# Substitutions in a minibinder against an HxlR family regulator

The target is a bacterial DNA-binding transcriptional regulator of the HxlR family.

Target sequence: MRKDTRSNCPINLSLEIFGDRWTLLVLRDVIFGGARHFRELLASPERISSNVLADRLATLVDHGLLTKADDPSHKQKVTYNLTEQAIQLVPVLAQLNVWGTRHLPVTDVHAARAEVLAVGGPPLWEVFMDELRETHLGPRARRQPAPSGPTVAARMQAACAAALDRVPGTAPSGQDHESQPAST

Starting minibinder, 63 residues: MSEKEIFALKLTRHQLKAILNFLEEFDAEGPDDPEEVKRNRRAMMRALRVNIARIERILKRAQ

The predicted pose of the binder on its target:
């Protein structure tokens, strides 16, 4: 929550936005998790309450980290978009992931996904930020042409698949009976 | 599997579903997009569906 006395230290000013356990997790879910709607964010297994989530989203909008957009398709659905300032949190969250993976008991699935950005470093973070710019701000917000090959998001999915392959009872290339593999 | 591993899979499934929902609802398919872009988009959606199904199967057997 807010402090009665404030310093102008940049770490302290940042903590006035992120200085609770939920705000960075909401940002994680939007940045890495693809969540865009209140109901998606609320459905997290980490079980944020609706009152806390509403407060954190309002704070993020008030500080210019998110914008709200109404859906013109007649659905009563608010879409949250990252701003450029929020996209600039990618390096911050990537370094937090590096630190957490080195010093804390991170599970294999989380470690595998986090490793993509850790190994790729700042050049890969710039590529991922451009993917977010295109998604949240539109294609004209990209700063570089899209590289050929899989997106950073797709590479994180591939890392997830590799971690799942190490769980007993799953085949790396076998298909479930749910749908056929259609490579295109 | 440990409780932490089960929870990590649940959180991962949640995130993959949100990405897939975004691609289904908001990813504007441009008829003039390069074929590589279209192919990569379709491949990503397919991989998301496969991975969600794999996680769901793992969680079902663990419970």
């Amino acid at each position: 929550m807010r402090k009665d006395t404030r310093s102008n230290c940049p770490i302290n000013l940042s903590l006035e936005i992120f200085g609770d356990r939920w705000t960075l997790l909401v940002l994680r879910d939007v940045i890495f998790g693809g969540a865009r709607h209140f109901r998606e964010l609320l459905a997290s297994p980490e079980r944020i309450s609706s009152n806390v989530l509403a407060d954190r989203l309002a704070t993020l909008v008030d500080h210019g980290l998110l914008t709200k957009a109404d859906d013109p398709s007649h659905k009563q659905k608010v879409t949250y978009n990252l701003t450029e300032q929020a996209i600039q949190l990618v390096p911050v969250l990537a370094q937090l992931n590096v630190w957490g993976t080195r010093h804390l008991p991170v599970t294999d699935v989380h470690a595998a996904r986090a490793e993509v950005l850790a190994v790729g470093g700042p050049p890969l973070w710039e590529v991922f930020m451009d993917e977010l710019r295109e998604t949240h701000l539109g294609p004209r917000a990209r700063r570089q042409p899209a590289p050929s090959g899989p997106t950073v998001a797709a590479r994180m999915q591939a890392a997830c698949a590799a971690a799942l392959d190490r769980v007993p009872g799953t085949a790396p290339s076998g298909q479930d009976h749910e749908s056929q593999p259609a490579s295109t | 599997m440990s409780e932490k591993e089960i929870f990590a899979l649940k959180l991962t499934r949640h995130q993959l579903k949100a990405i897939l929902n975004f691609l289904e609802e908001f990813d504007a398919e441009g008829p003039d997009d390069p074929e590589e872009v279209k192919r990569n988009r379709r491949a990503m959606m397919r991989a998301l569906r496969v991975n969600i199904a794999r996680i769901e199967r793992i969680l079902k057997r663990a419970q």

However plausible they seem, the structures and binding effects described here are computed, not measured.

## Helix 1 and the target loop around P45

The first step makes the substitution K10V in helix 1 of the binder, and predicted binding is weaker. In the parent, meaning the best design so far, K10 lies against P45 in a target loop. With valine, the model cannot place the binder with confidence, so the new contacts are unknown. Lysine has a long hydrocarbon stem that can rest on a proline ring, and the short, branched valine may not reach as far. Valine is also less at home in a helix. K10 stays.

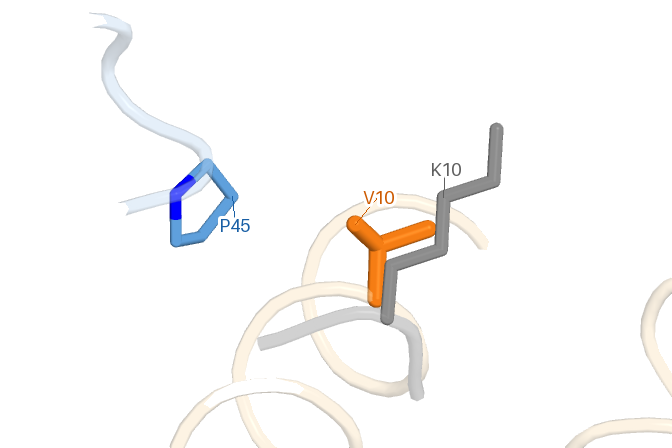
K10V beside target P45, with the old side chain in gray, the new one in orange and the target in blue. These views use one predicted model apiece and draw its polar contacts as dashes; the text goes by what most predictions agree on, which may be fewer bonds.

F7Y, one turn earlier, gives a design that is less likely to bind, by the model. The parent's F7 ring rests on target P45 and E46, whereas the variant has no dependable placement. Tyrosine differs only by a hydroxyl group, which suggests that the site lacks either room for that group or a hydrogen-bond partner to compensate for burying it. The parent keeps F7.

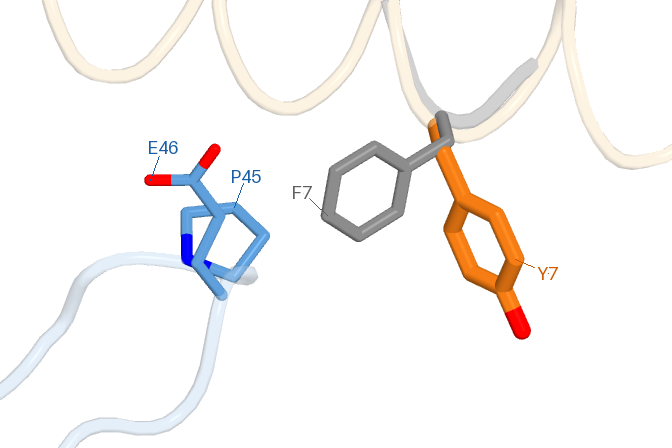
F7Y, laid onto the parent's pose, with target P45 and E46.

## The periphery and the patch around target T107

With R46S, in helix 2, predicted binding is about the same. Neither arginine nor serine holds a lasting contact with the target, which probably explains why the charge can be removed at little cost. Elsewhere, binder L11 gains a contact with target P45, to no evident benefit. The substitution is not carried forward.

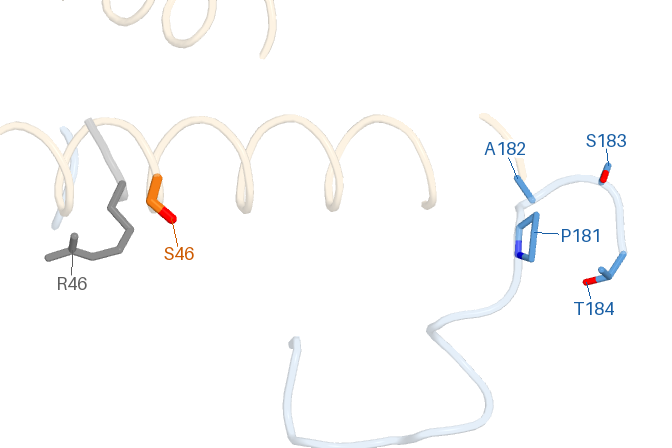
R46S, shown with target P181, A182, S183 and T184.

The next step, K4R near the start of helix 1, also leaves predicted binding essentially unchanged. Lysine only grazes target P105 and T107, and arginine does the same, while binder L11 again picks up target P45. Exchanging one long, positive side chain for another at the edge of the interface appears to matter little. The parent remains as it is.

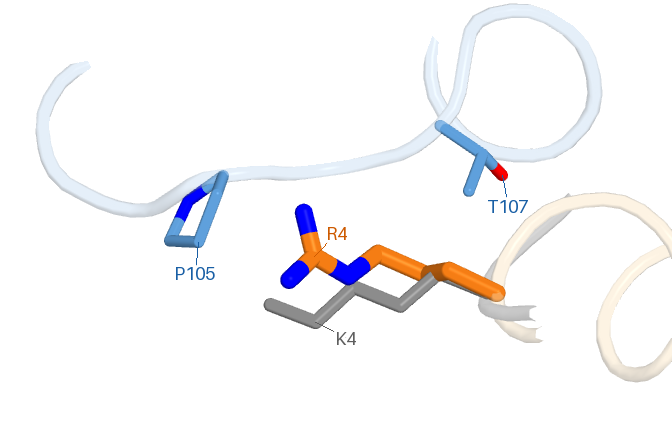
K4R near target P105 and T107.

A8Q weakens predicted binding. A8, in helix 1, sits against target T107 and H110, and with glutamine there the model no longer settles on a binding arrangement. The methyl group of alanine lets a helix approach another surface closely, so a longer, polar side chain may be hard to accommodate. The substitution is dropped.

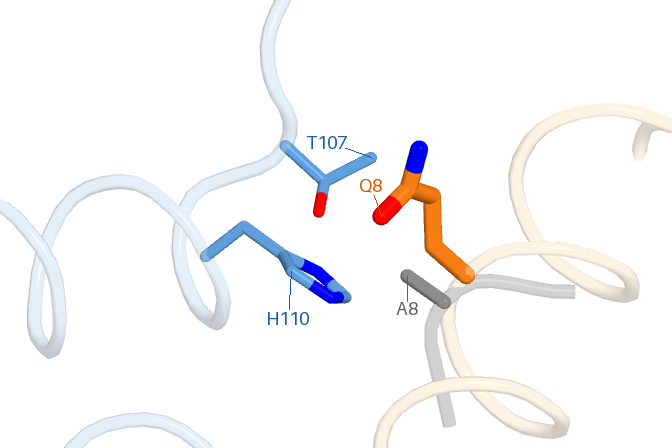
A8Q with target T107 and H110.

A8S likewise makes the design less likely to bind, by the model. What replaces alanine's contacts with target T107 and H110 is unclear, because the modelled complex is uncertain. Serine is close to alanine in size, so bulk alone cannot explain both results at this position. Both replacements are polar, and a reasonable inference is that the patch prefers a small nonpolar group. A8 is retained.

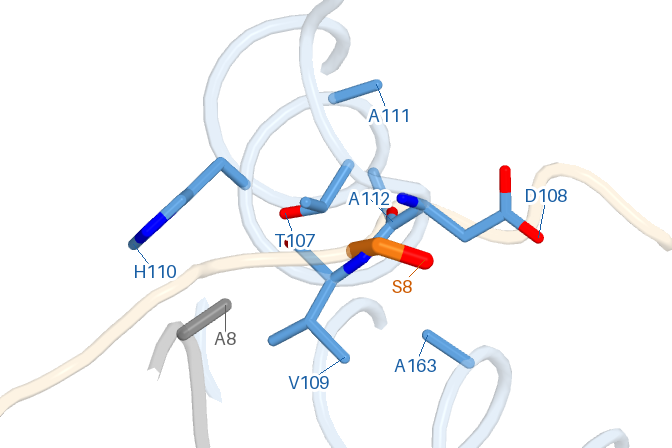
A8S, superimposed on the parent's pose, with target T107 through A112 and A163.

Back on helix 2, R46Q makes no appreciable difference to predicted binding. Glutamine, like arginine, forms no persistent contact with the target, and the contact between binder L11 and target P45 appears once more. Since arginine, serine and glutamine fare alike, position 46 seems to contribute little to recognition. The parent keeps R46.

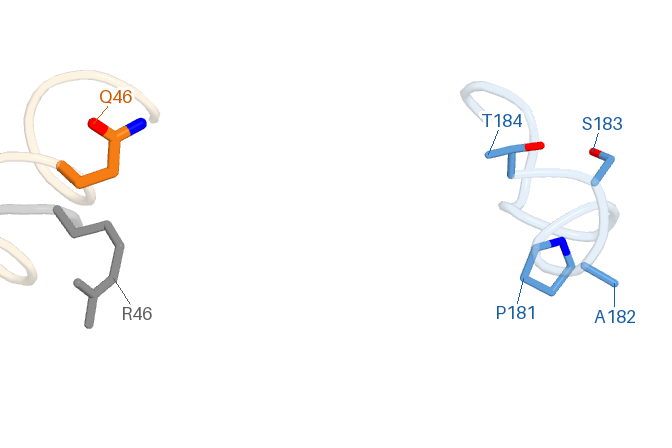
R46Q, shown with target residues P181 through T184.

## Contacts with the target helices bearing R113 and Q157

After Q15L, in the middle of helix 1, predicted binding is weaker. Q15 lies against target G33 and forms a hydrogen bond with target R113; the leucine variant cannot be positioned reliably. Leucine is similar in size, but its side chain cannot form hydrogen bonds. It probably leaves the charged end of R113 facing hydrocarbon where it had a polar partner. Q15 stays.

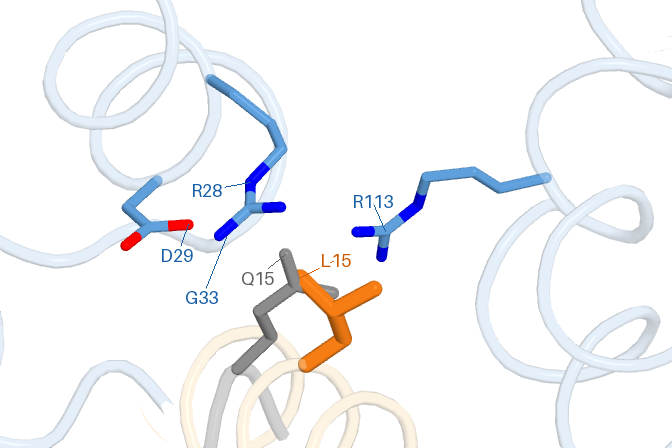
Q15L among target R28, D29, G33 and R113.

The N51H variant is less likely to bind, by the model. N51, in helix 2, fits against A161 and L164 on a target helix, and with histidine the binder's placement becomes doubtful. The larger, rigid ring may fit poorly between the two helices, although the contacts do not establish a cause. N51 is kept.

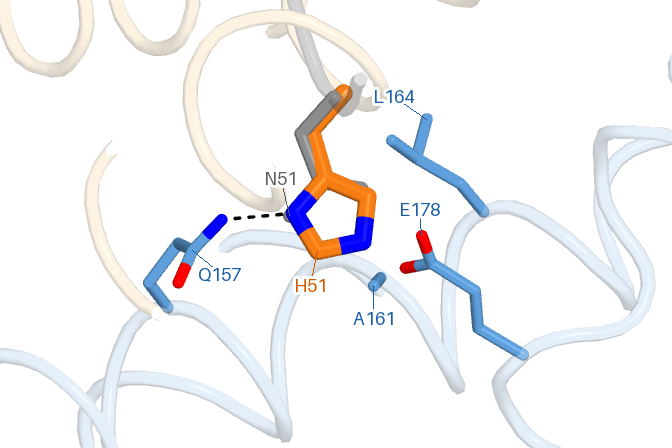
N51H with target Q157, A161, L164 and E178.

With L16M, in helix 1, predicted binding is stronger. Leucine only brushes target Q157 and C160, and so does methionine, so the local contacts do not explain the gain. The differences lie elsewhere: binder M1 now meets target V167, binder L11 meets target P45, and binder I19 meets target Q157, while binder N51 loses target L164. The flexible, unbranched methionine may let the binder settle a little differently. The L11 contact is unlikely to be enough alone, since it also appears in steps with no effect. The L16M design becomes the parent.

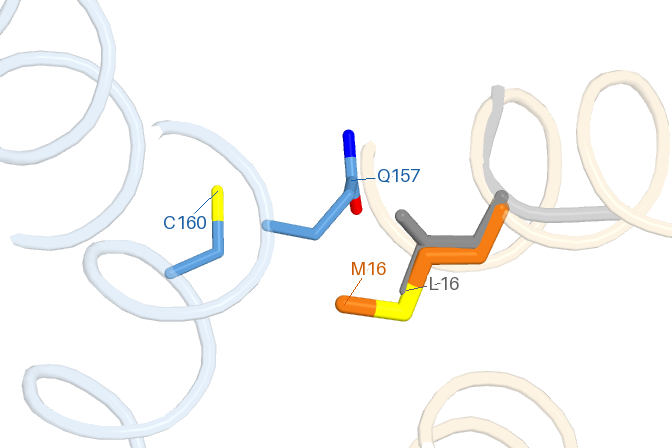
L16M beside target Q157 and C160.

## Helix 1 between target P45 and V109

On this parent, F7K makes predicted binding far weaker. F7 covers target P45 and E46, and the lysine variant yields no trustworthy complex. Lysine could in principle pair with E46, but it lacks the flat face that an aromatic ring offers to proline. Taken with F7Y, the result suggests that the site favors a wholly nonpolar ring, and that a nearby opposite charge does not make up for losing it. F7 remains.

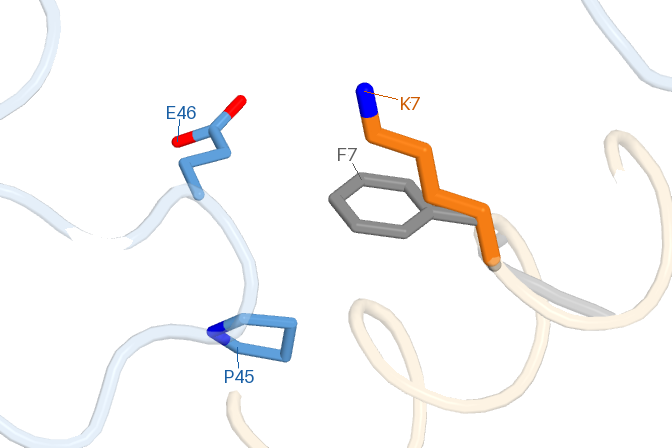
F7K, overlaid on the parent's pose, with target P45 and E46.

T12S leaves the design far less likely to bind, by the model. T12 rests against target V109, while the contacts of serine cannot be assigned because the binder's position is uncertain. Serine keeps threonine's hydroxyl and lacks only its methyl group. That methyl plausibly supplies the nonpolar contact with valine, which would explain how a conservative substitution can cost so much. The parent keeps T12.

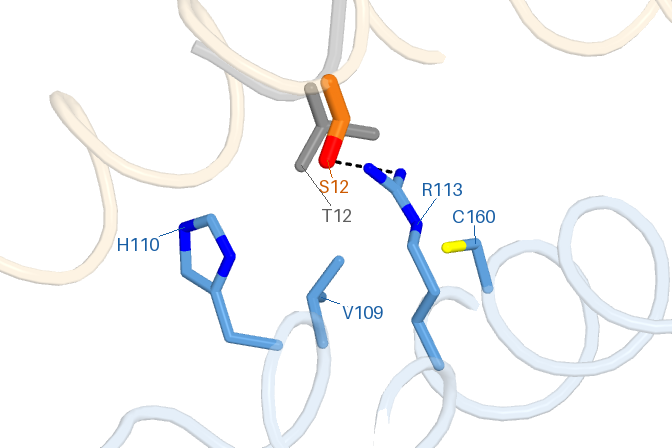
T12S with target V109, H110, R113 and C160.

## Helix 1 and the target loop following G33

A18G makes predicted binding far stronger. In the parent, A18 touches target A35; glycine instead lies lightly against target G33, G34 and E40. Around it, binder I19 gains a backbone-to-backbone hydrogen bond with target G33, binder E25 gains a salt bridge with target R36, and binder L11 gains contact with target E46. Binder H14 gives up its hydrogen bond to the backbone of target E40.

Glycine usually destabilizes a helix, so something presumably repays that cost. The likely explanation is that alanine's methyl holds the target loop away, and removing it lets the two backbones approach closely enough to bond. A18G joins L16M in the parent.

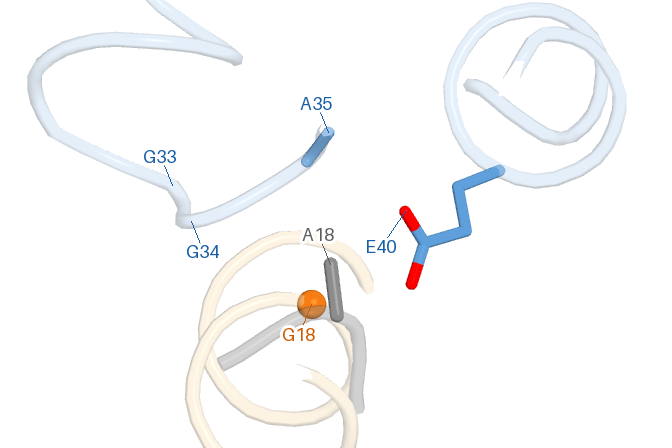
A18G with target G33, G34, A35 and E40.

One turn further along, F22L gives a design that is more likely to bind, by the model. In the current parent, F22 contacts target R36 and T135, and leucine keeps the same partners, so the contacts alone do not account for the difference. Leucine may fit more easily against the arginine stem and the threonine, and it favors a helix more than phenylalanine does. F22L is carried forward.

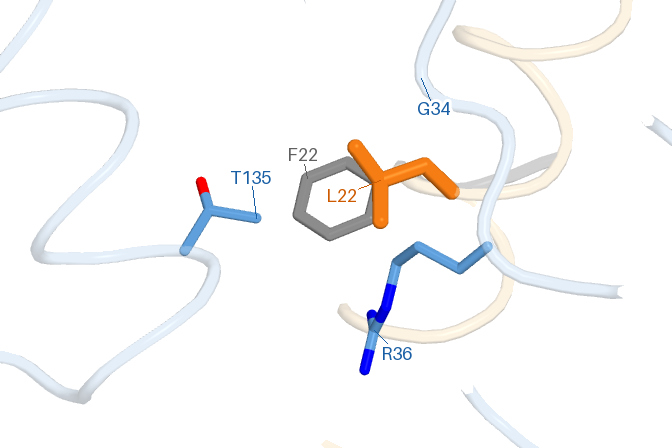
F22L beside target G34, R36 and T135.

I19L leaves predicted binding about level with the parent's. Both residues make the backbone hydrogen bond with target G33 and lie against target G33 and Q157, and leucine also reaches target G34. Because the hydrogen bond uses the main chain, either of these similarly sized nonpolar side chains can apparently support it. The parent keeps I19.

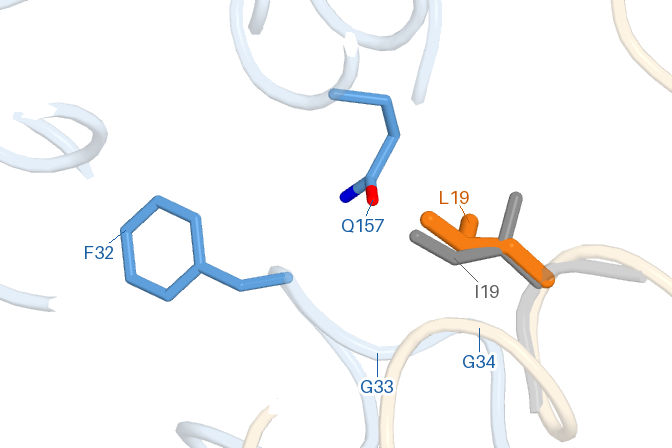
I19L with target F32, G33, G34 and Q157.

## The whole interface

The best design in the series carries L16M, A18G and F22L. Its predicted binding is far stronger than that of the starting design, and its interface is modelled with confidence.

Final sequence: MSEKEIFALKLTRHQMKGILNLLEEFDAEGPDDPEEVKRNRRAMMRALRVNIARIERILKRAQ

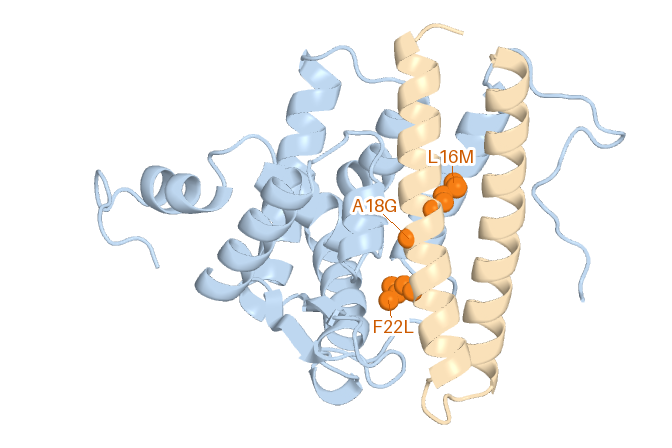
The whole final complex, with the target in pale blue, the binder in pale orange and the L16M, A18G and F22L substitutions as orange spheres.

The predictions favor a binder whose helix 1 carries most of the interface, beginning with closely fitted nonpolar contacts. On the target's P45 loop, they prefer phenylalanine at binder position 7 and the long stem of lysine at position 10, with L11 bridging to target R28 and H110. Against target T107, V109 and H110, they prefer the methyl-bearing A8 and T12. The middle of the helix is polar: in the final model, binder H14 and Q15 both hydrogen-bond to target D29, and Q15 also bonds to target R113.

Further along, the predictions favor methionine at binder position 16, glycine at 18 where the target loop comes close, isoleucine or leucine at 19, and leucine at 22. Binder N21 bonds to target E40, and binder E25 pairs with target K77. Helix 2 lays M44, L48 and I55 along the target helix from A153 to L164, and its R54 forms a salt bridge with target D165. These supporting contacts, like those of L11 and H14, are modelled but untested by substitution.

What the predictions disfavor is added polarity at binder positions 7 and 8, valine at 10, loss of the methyl at 12, leucine in place of the amide at 15, and histidine at 51. The substitutions tried at the peripheral positions 4 and 46 neither help nor harm predicted binding.